Engineer: The target is an ATP-dependent DNA ligase from Mesorhizobium, possibly just one domain: MSLRFIKPMSPTLVEVPPTGPNWIHEVKYDGYRTQVAIERGTARAFTSTGINWSSTYKQIVGAANDLAESAIIDGEAIVLNEAGVSDFRSLRSAMRWSPGRIIFVAFDLLHLNGVDLRRLPLLERREHLLELIGAGDGMIQYSHHVVGGGADFYAAVDRLGLEGMVSKRPGSAYRSGKTEAWLKIKCYEEHDYEVAGVQRKPGSAPLALMVTRDAERRYVGSANIALTKAMRERLYQRVQAGKGTPPKGADKVEGEWIKPGLVGRVKTLKREAKLRHATLRGIREE

The starting design is a 66-residue minibinder: SDIAKIKDMIRRKAFFKIVQIVLKEVDLKKKLRDPNRGGDIDRQIADLRRDIAMLTKQVEELRAML

Here is the predicted structure of the unmutated complex.
Amino acid sequence: MSLRFIKPMSPTLVEVPPTGPNWIHEVKYDGYRTQVAIERGTARAFTSTGINWSSTYKQIVGAANDLAESAIIDGEAIVLNEAGVSDFRSLRSAMRWSPGRIIFVAFDLLHLNGVDLRRLPLLERREHLLELIGAGDGMIQYSHHVVGGGADFYAAVDRLGLEGMVSKRPGSAYRSGKTEAWLKIKCYEEHDYEVAGVQRKPGSAPLALMVTRDAERRYVGSANIALTKAMRERLYQRVQAGKGTPPKGADKVEGEWIKPGLVGRVKTLKREAKLRHATLRGIREE
Amino acid sequence: SDIAKIKDMIRRKAFFKIVQIVLKEVDLKKKLRDPNRGGDIDRQIADLRRDIAMLTKQVEELRAML
């Protein structure tokens, strides 16, 4: 008999960490949400939508075999980049070229040896998880937490340039779908880049195409446009006028390129060589 | 290769060690907010921050060797 895939519990994005002793806090890992299911000692790995990716996650599956007669473990599949920090781009590369580098960071246990644990408090489920997998130093890692201290934890995560944190109610049951019992908080920074152009595709919101402000004008990625009406009109006047060429590093990027000199303030995730989750917040003529 | 696997293992151990040290730092900072406590916890926090910096630098040095 097969265990059924359980739709993941999804944290709600908030701007600041919650305070007080009735929250636990964990590092937010940057990867793919993954469910590891064990049946009769044989493990399989599923995406957040229930697609079987066991062949992609062979090392994780191998490490999970024989942990239990049956279990369902919730976690994140990640790869650490060369700086030693979890990185989504490095994960996508590893899936193709070096899948043995992919590790699983486990943070919840939903089923164990015939017993559905979802109605238990989170801390009880996590205690069972730690007993099952140990603290971990291999392909499966336990996601440790701190009780309270959310602001201090955020400051530490921010200082290290990590993606963010997840705050959870220690007494909460596991419930599929979006929840207020799990909160996610991201670490962002703002920098000035040059707007080199706009990408417009039917059925999609337009994106700003951004370059460095040095003489190289190297392409760093795209950003969602969150400008005032006046600034948006100014941007599209520049697009209408055109007279730009594709920048260095944009060989495969289809864009409407504009004349140099338009500076854009971009909010993006920290510690990325290229823009990620980026938003153009303002423009000015240079 | 065996060298690449060893480097990857070291990165994993360093990263998760840094996370555990950060968790301890946060716990100590909760104790720091006690107005009656002495400076020993401040020194412990400074030591943990130094350890995080050293581990981070070691990972960066491993990257530079590639």

Where does it sit?

Analyst: Its first helix lies across the target's strand residues Val27 and Ile103, the loops around Leu80 and His144, and the helix carrying Phe153 and Arg159. Its second helix reaches the target's Glu82 and Ala83. All structures and outcomes here are computed, not measured, and real binding may differ.

Engineer: Say we make p.Arg11His/p.Leu23Met. In the binder's first helix, Arg11 touches the target's Glu82, and Leu23 its His144 to Val146 and Phe153. Gain, loss or no real change?

Analyst: A large predicted loss. His11 lies against the target's Leu80 to Glu82, while Met23 keeps only His144 and Val146. Losing a positive charge beside Glu82 may matter, as may the thinner packing.

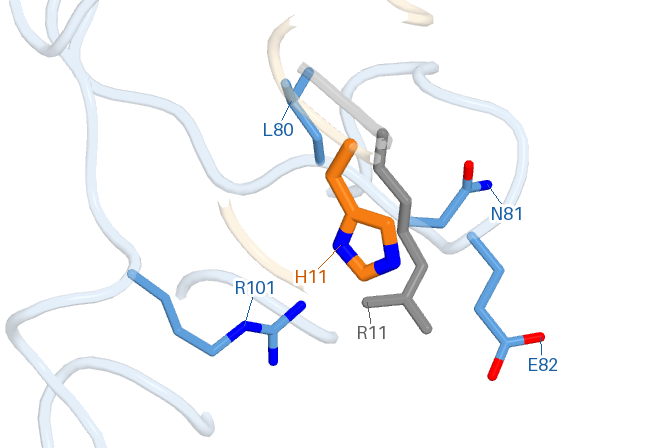
The p.Arg11His edit near target Leu80, Asn81, Glu82 and Arg101, with the old side chain gray, the new orange and target residues blue. In every panel, a dashed line is a polar contact in that particular model; the text counts only contacts that most of the models share.

Engineer: Does p.Arg11Leu/p.Glu25Pro make the association less stable? Besides Arg11's contact, it replaces Glu25's salt bridge to the target's Arg159.

Analyst: Yes, far less stable in the model, which finds no reliable placement for the binder. Proline lacks the backbone NH that a helix needs and may distort this one, though two charges also disappear.

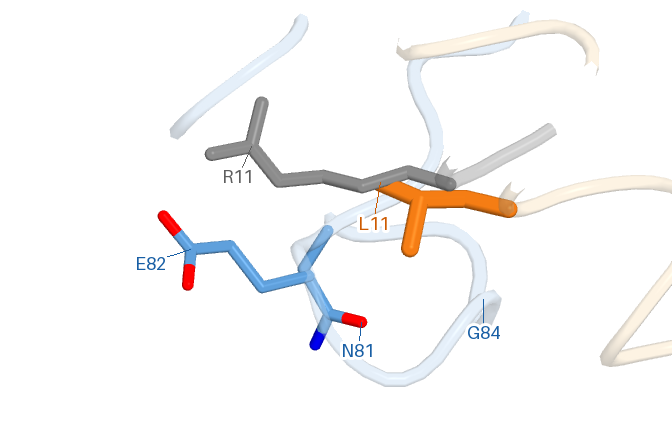
The p.Arg11Leu edit near target Asn81, Glu82 and Gly84.

Engineer: Judge p.Arg11Asn/p.Ile18Val, where Ile18 rests on the target's Leu160. Does binding drop?

Analyst: Yes, predicted binding drops. Val18 still reaches Leu160, but Asn11 only grazes the target's Leu80 and Asn81. Arginine's length and charge seem to suit this loop, although no variant replaces it alone.

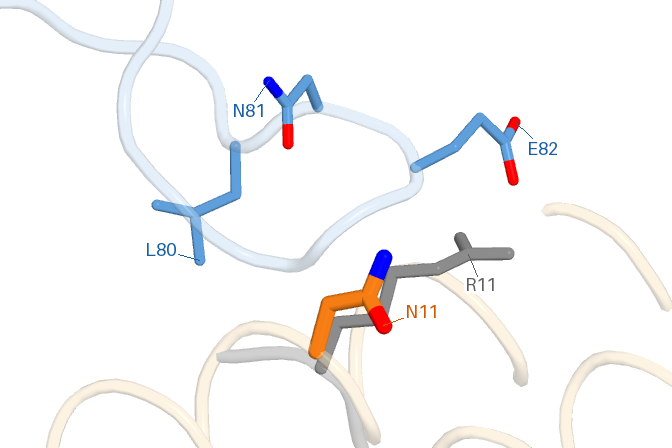
The p.Arg11Asn edit near target Leu80, Asn81 and Glu82.

Engineer: Is the binder worse after p.Glu25Asp/p.Arg49His? Glu25 pairs with the target's Arg159, and Arg49, in the second helix, sits near that same positive charge.

Analyst: Yes, it is expected to bind worse. Asp25 loses the salt bridge and just brushes the target's Ala156, while His49 makes no lasting contact. Aspartate is probably too short, and easing the repulsion apparently doesn't compensate.

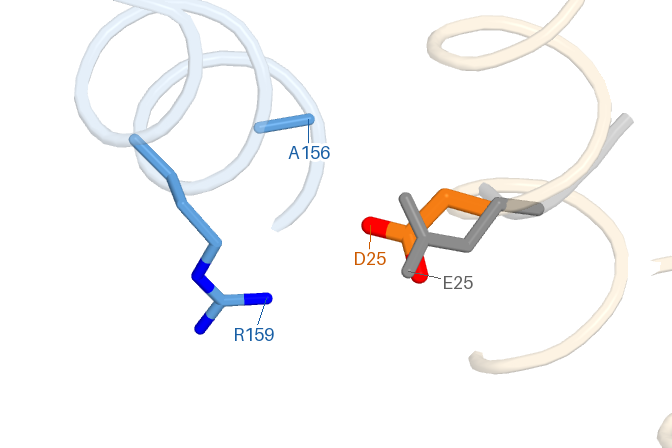
The p.Glu25Asp edit near target Ala156 and Arg159.

Engineer: Rate p.Val19Ile/p.Val22Ile. These first-helix valines touch the target's Val27 and Phe153, respectively. Helps, hurts or neutral?

Analyst: It helps in the prediction and becomes the working design. Ile19 adds the target's Tyr29, and Ile22 adds Ala156 and Leu160. An extra carbon apiece likely fills this hydrophobic surface better, though their shares can't be separated.

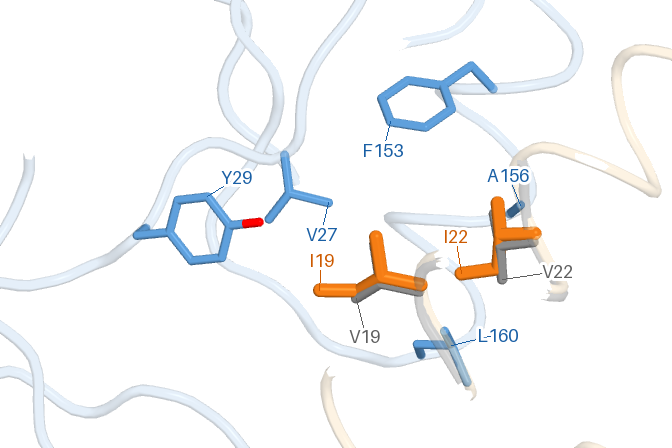
The p.Val19Ile/p.Val22Ile edits near target Val27, Tyr29, Phe153, Ala156 and Leu160.

Engineer: Say we make p.Phe15Asn/p.Ile22Val. Phe15 covers the target's Tyr29, Leu80 and Val85, and Ile22 has the contacts just described. Gain or loss?

Analyst: No real change is predicted, so the working design stands. Asn15 keeps Leu80 and hydrogen-bonds to the target's Gly84 backbone, Val22 retains Phe153 and Ala156, and Arg11 forms a salt bridge with Glu82. Polar contacts may offset the lost packing.

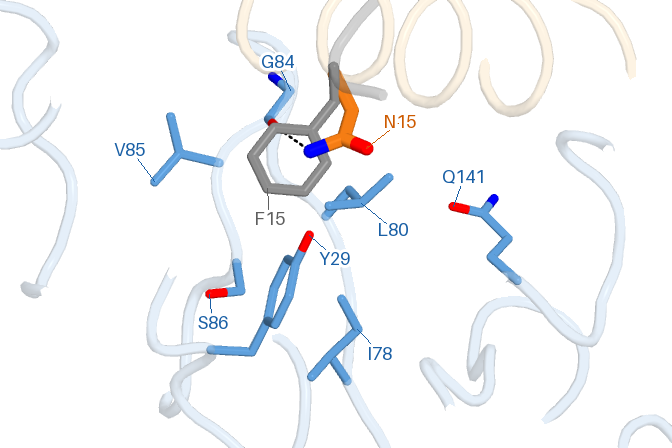
The p.Phe15Asn edit near target Tyr29, Leu80, Gly84 and Val85.

Engineer: Does p.Asp40Glu/p.Val59Met, in the second helix, destabilize the association? Asp40 has no stable contact, and Val59 touches the target's Ala83.

Analyst: Yes, the modelled association is less stable. Glu40 stays out of the interface, and Met59 meets the target's Gly84 instead. The contacts don't clearly explain the loss.

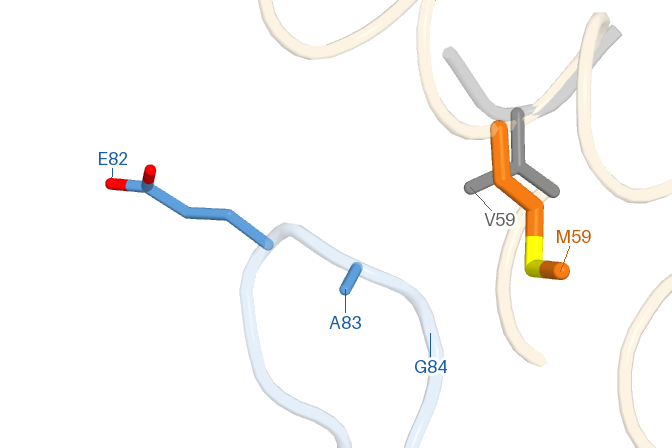
The p.Val59Met edit near target Glu82, Ala83 and Gly84.

Engineer: Judge p.Met9Arg/p.Leu23Phe. Met9 has no regular partner, while Leu23 lies on the target's His144 to Val146 and Phe153. Does binding drop?

Analyst: No, predicted binding holds steady, and neither edit is kept. Phe23 preserves all those contacts, suggesting room for a ring. Arg9 gains a salt bridge to the target's Asp137 without evident benefit.

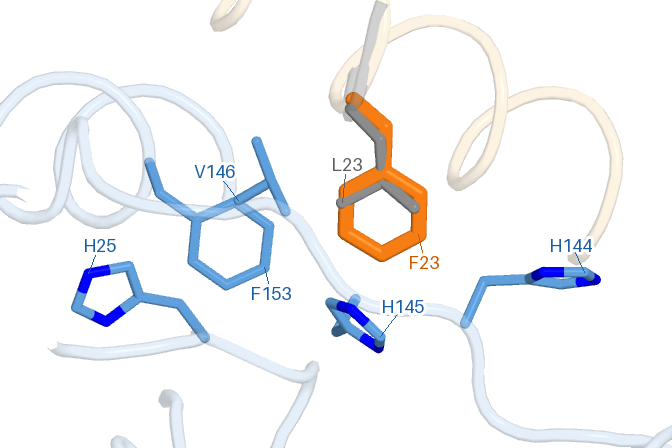
The p.Leu23Phe edit near target His144, His145, Val146 and Phe153.

Engineer: Is p.Arg12Gly/p.Val26Pro worse than the working design? Arg12 lies on the target's Leu80 and Ile103, and Val26 against Val146, Gly149, Asp152 and Phe153.

Analyst: Yes, far worse by prediction, with no dependable binding arrangement. Glycine and proline both tend to destabilize helices, and this helix supplies most of the interface.

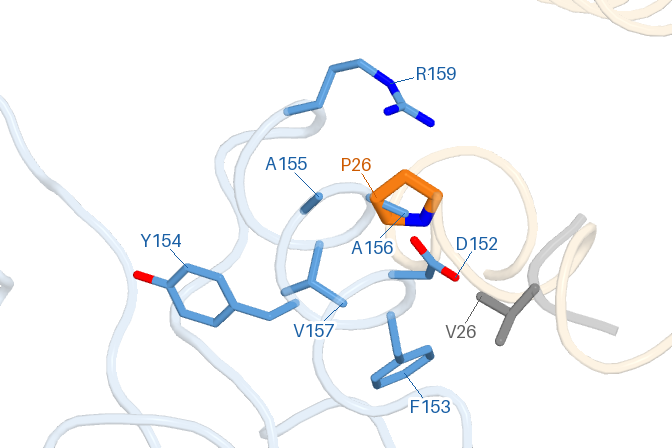
The p.Val26Pro edit, overlaid on the earlier design's pose, near target Asp152, Phe153 and Ala156.

Engineer: Rate p.Arg12Pro/p.Gln20Asp. Arg12 again gives up its side chain on Leu80 and Ile103, and Gln20 hydrogen-bonds to the target's His144.

Analyst: It hurts predicted binding. Pro12 still touches both residues, but Asp20 loses His144. The missing hydrogen bond and helix strain from proline are both plausible causes.

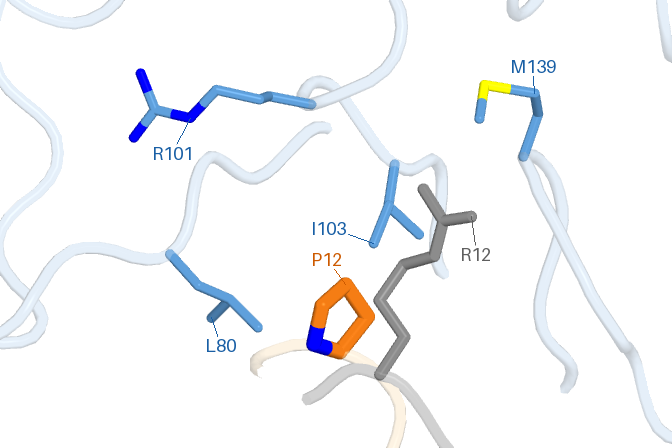
The p.Arg12Pro edit near target Leu80, Arg101 and Ile103.

Engineer: Say we make p.Arg12Val/p.Val26Tyr/p.Val59Ile. The old residues touch the target's Leu80 and Ile103, the patch around Phe153, and Ala83, respectively. Gain or loss?

Analyst: A large computed loss. Val12 keeps both partners, and Ile59 loses contact. Tyr26 hydrogen-bonds to the target's backbone at Gly148 and Gly149 but leaves Phe153. The ring may be too bulky there, though any of the three edits could contribute.

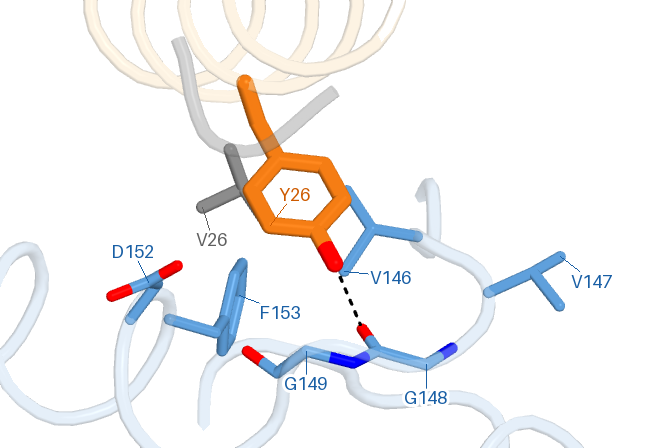
The p.Val26Tyr edit near target Val146, Gly148, Gly149 and Phe153.

Engineer: Does p.Asp8Asn/p.Phe15Gln make the association less stable? Asp8 forms a salt bridge with the target's Arg101, and Phe15 covers Tyr29, Leu80 and Val85.

Analyst: No, expected stability is about the same, and the working design stays. Asn8 touches Arg101 without the charge pairing. Gln15 keeps Leu80 and hydrogen-bonds to the target's Gln141, while Arg11 pairs with Glu82, so the exchanges may balance.

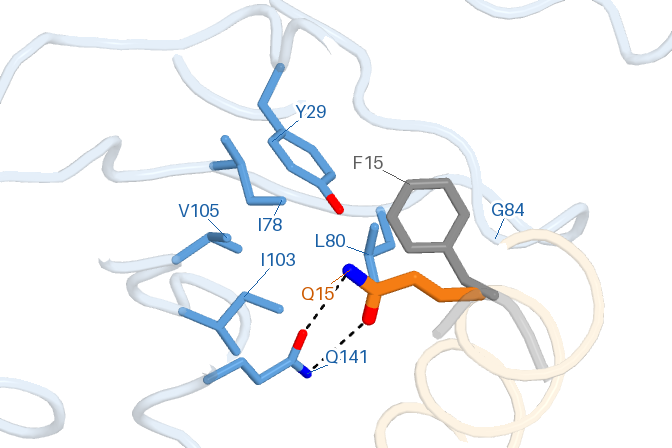
The p.Phe15Gln edit near target Tyr29, Leu80, Gly84 and Gln141.

Engineer: Judge p.Phe16Tyr/p.Lys30Pro. Phe16 sits on the target's Ile103, Val105 and Gln141, and Lys30 hydrogen-bonds to its Val147 backbone. Does binding drop?

Analyst: Yes, it drops sharply in the model, and the binder shifts. Tyr16 moves to the target's Ala135 to Asp137, bonding to the Ala135 backbone, and Pro30 loses contact. Proline may disturb the helix as well as removing that anchor, but tyrosine's part is unresolved.

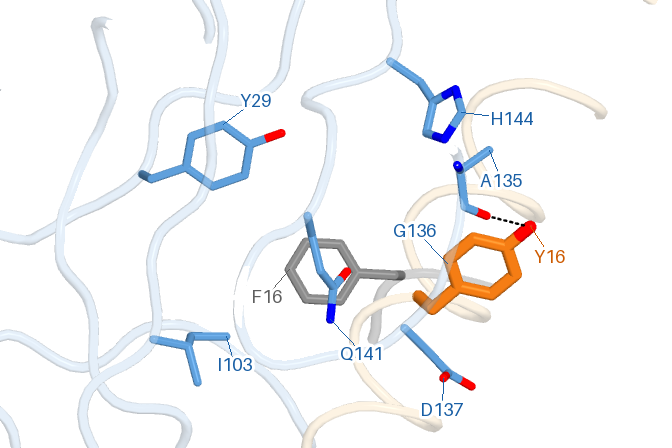
The p.Phe16Tyr edit near target Ile103, Ala135, Gly136 and Asp137.

Engineer: Is the binder worse after p.Phe15Ser/p.Phe16Asp? These rings cover the target's Tyr29, Leu80, Val85, Ile103 and Val105.

Analyst: No, it is predicted to bind about the same, and the edits aren't retained. Ser15 touches the target's Leu80 and Gly84, Asp16 holds nothing, and Arg11 again pairs with Glu82. Despite their contacts, neither ring appears essential.

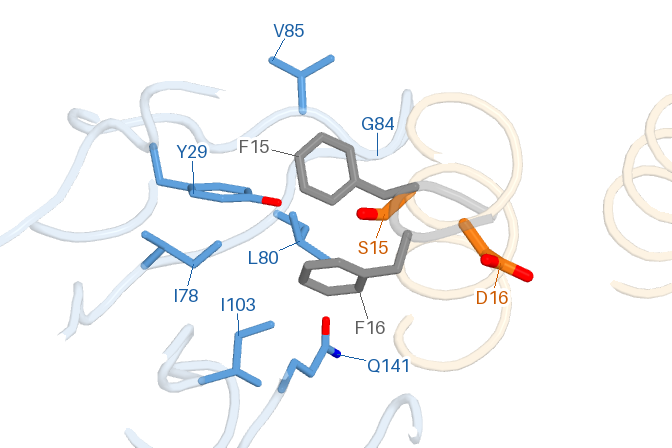
The p.Phe15Ser/p.Phe16Asp edits near target Tyr29, Leu80, Gly84 and Ile103.

Engineer: Rate p.Ile19Tyr/p.Ile41Thr. Ile19 touches the target's Val27 and Tyr29, while Ile41, in the second helix, has no steady partner.

Analyst: It helps predicted binding and becomes the working design. Tyr19 keeps both contacts and hydrogen-bonds to the target's Tyr29, Ser143 and His144 backbone. That blend of packing and polarity likely suits the spot, although Thr41, still out of contact, could act indirectly.

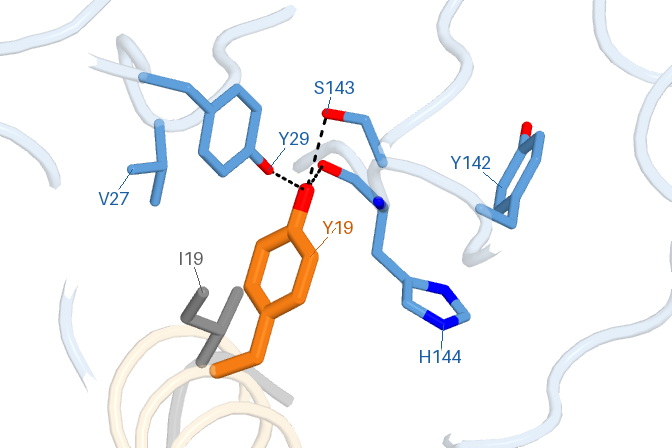
The p.Ile19Tyr edit near target Val27, Tyr29, Ser143 and His144.

Engineer: Say we make p.Ala14Ile/p.Phe15Gln/p.Tyr19Ile. Ala14 grazes the target's Gly84, Phe15 now spans a patch including Tyr29, Leu80 and Gln141, and Tyr19 makes those hydrogen bonds. Gain or loss?

Analyst: A predicted gain, and all three edits are kept. Ile14 settles against Gly84, Gln15 touches Leu80 and hydrogen-bonds to Gln141, and Ile19 rests on the target's Val27 and His144. Since Gln15 appeared in a neutral variant and tyrosine's bonds are gone, Ile14's packing is a plausible contributor, but it isn't isolated.

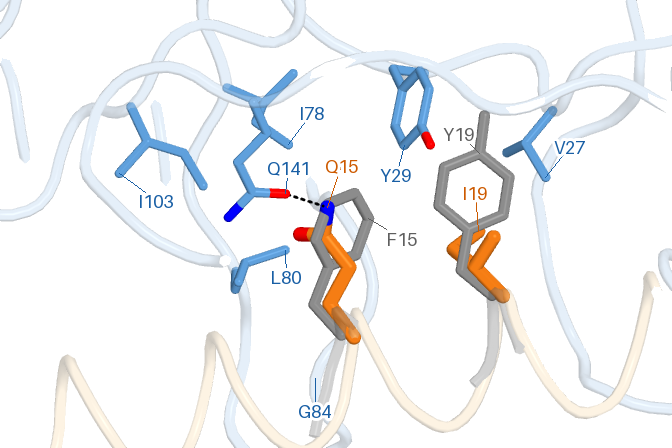
The p.Phe15Gln/p.Tyr19Ile edits near target Val27, Tyr29, Leu80 and Gln141.

Engineer: Which design is best overall?

Analyst: That last one, predicted to bind far better than the start, with a confidently modelled interface. It carries p.Ala14Ile/p.Phe15Gln/p.Val19Ile/p.Val22Ile/p.Ile41Thr: SDIAKIKDMIRRKIQFKIIQIILKEVDLKKKLRDPNRGGDTDRQIADLRRDIAMLTKQVEELRAML

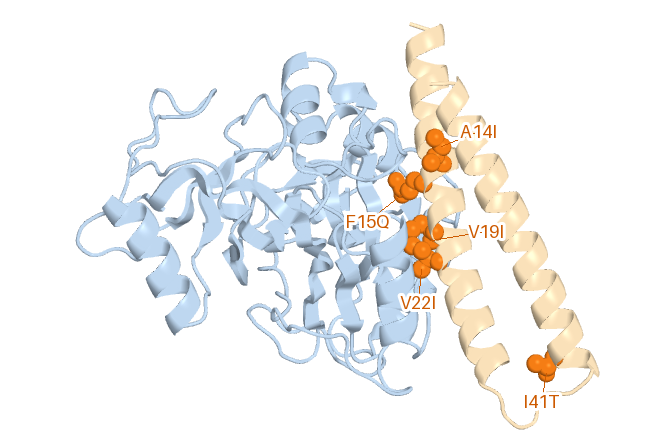
The final complex, with the target pale blue, the binder pale orange and side chains that differ from the start as orange spheres.

Engineer: So what does this target want from a binder?

Analyst: The predictions favor an unbroken first helix with a hydrophobic middle: isoleucine or tyrosine at binder position 19 against the target's Val27 and His144, leucine or phenylalanine at 23 on His144 and Val146, and compact branched residues at 22 and 26 on Phe153. Isoleucine at 14 fits against Gly84, while 15 and 16 need not be aromatic, and glutamine at 15 can bond to Gln141.

Around that core they favor long charged side chains: the binder's Arg11 by the target's Glu82, Arg12 by Leu80 and the Asp137 backbone, Glu25 reaching Arg159, Lys30 at the Val147 backbone, and Arg33 pairing with Asp152. With the caveat that edits always came in combination, they argue against proline or glycine in this helix, shorter residues at 11 or 25, a bulky ring at 26, and enlarging Val59.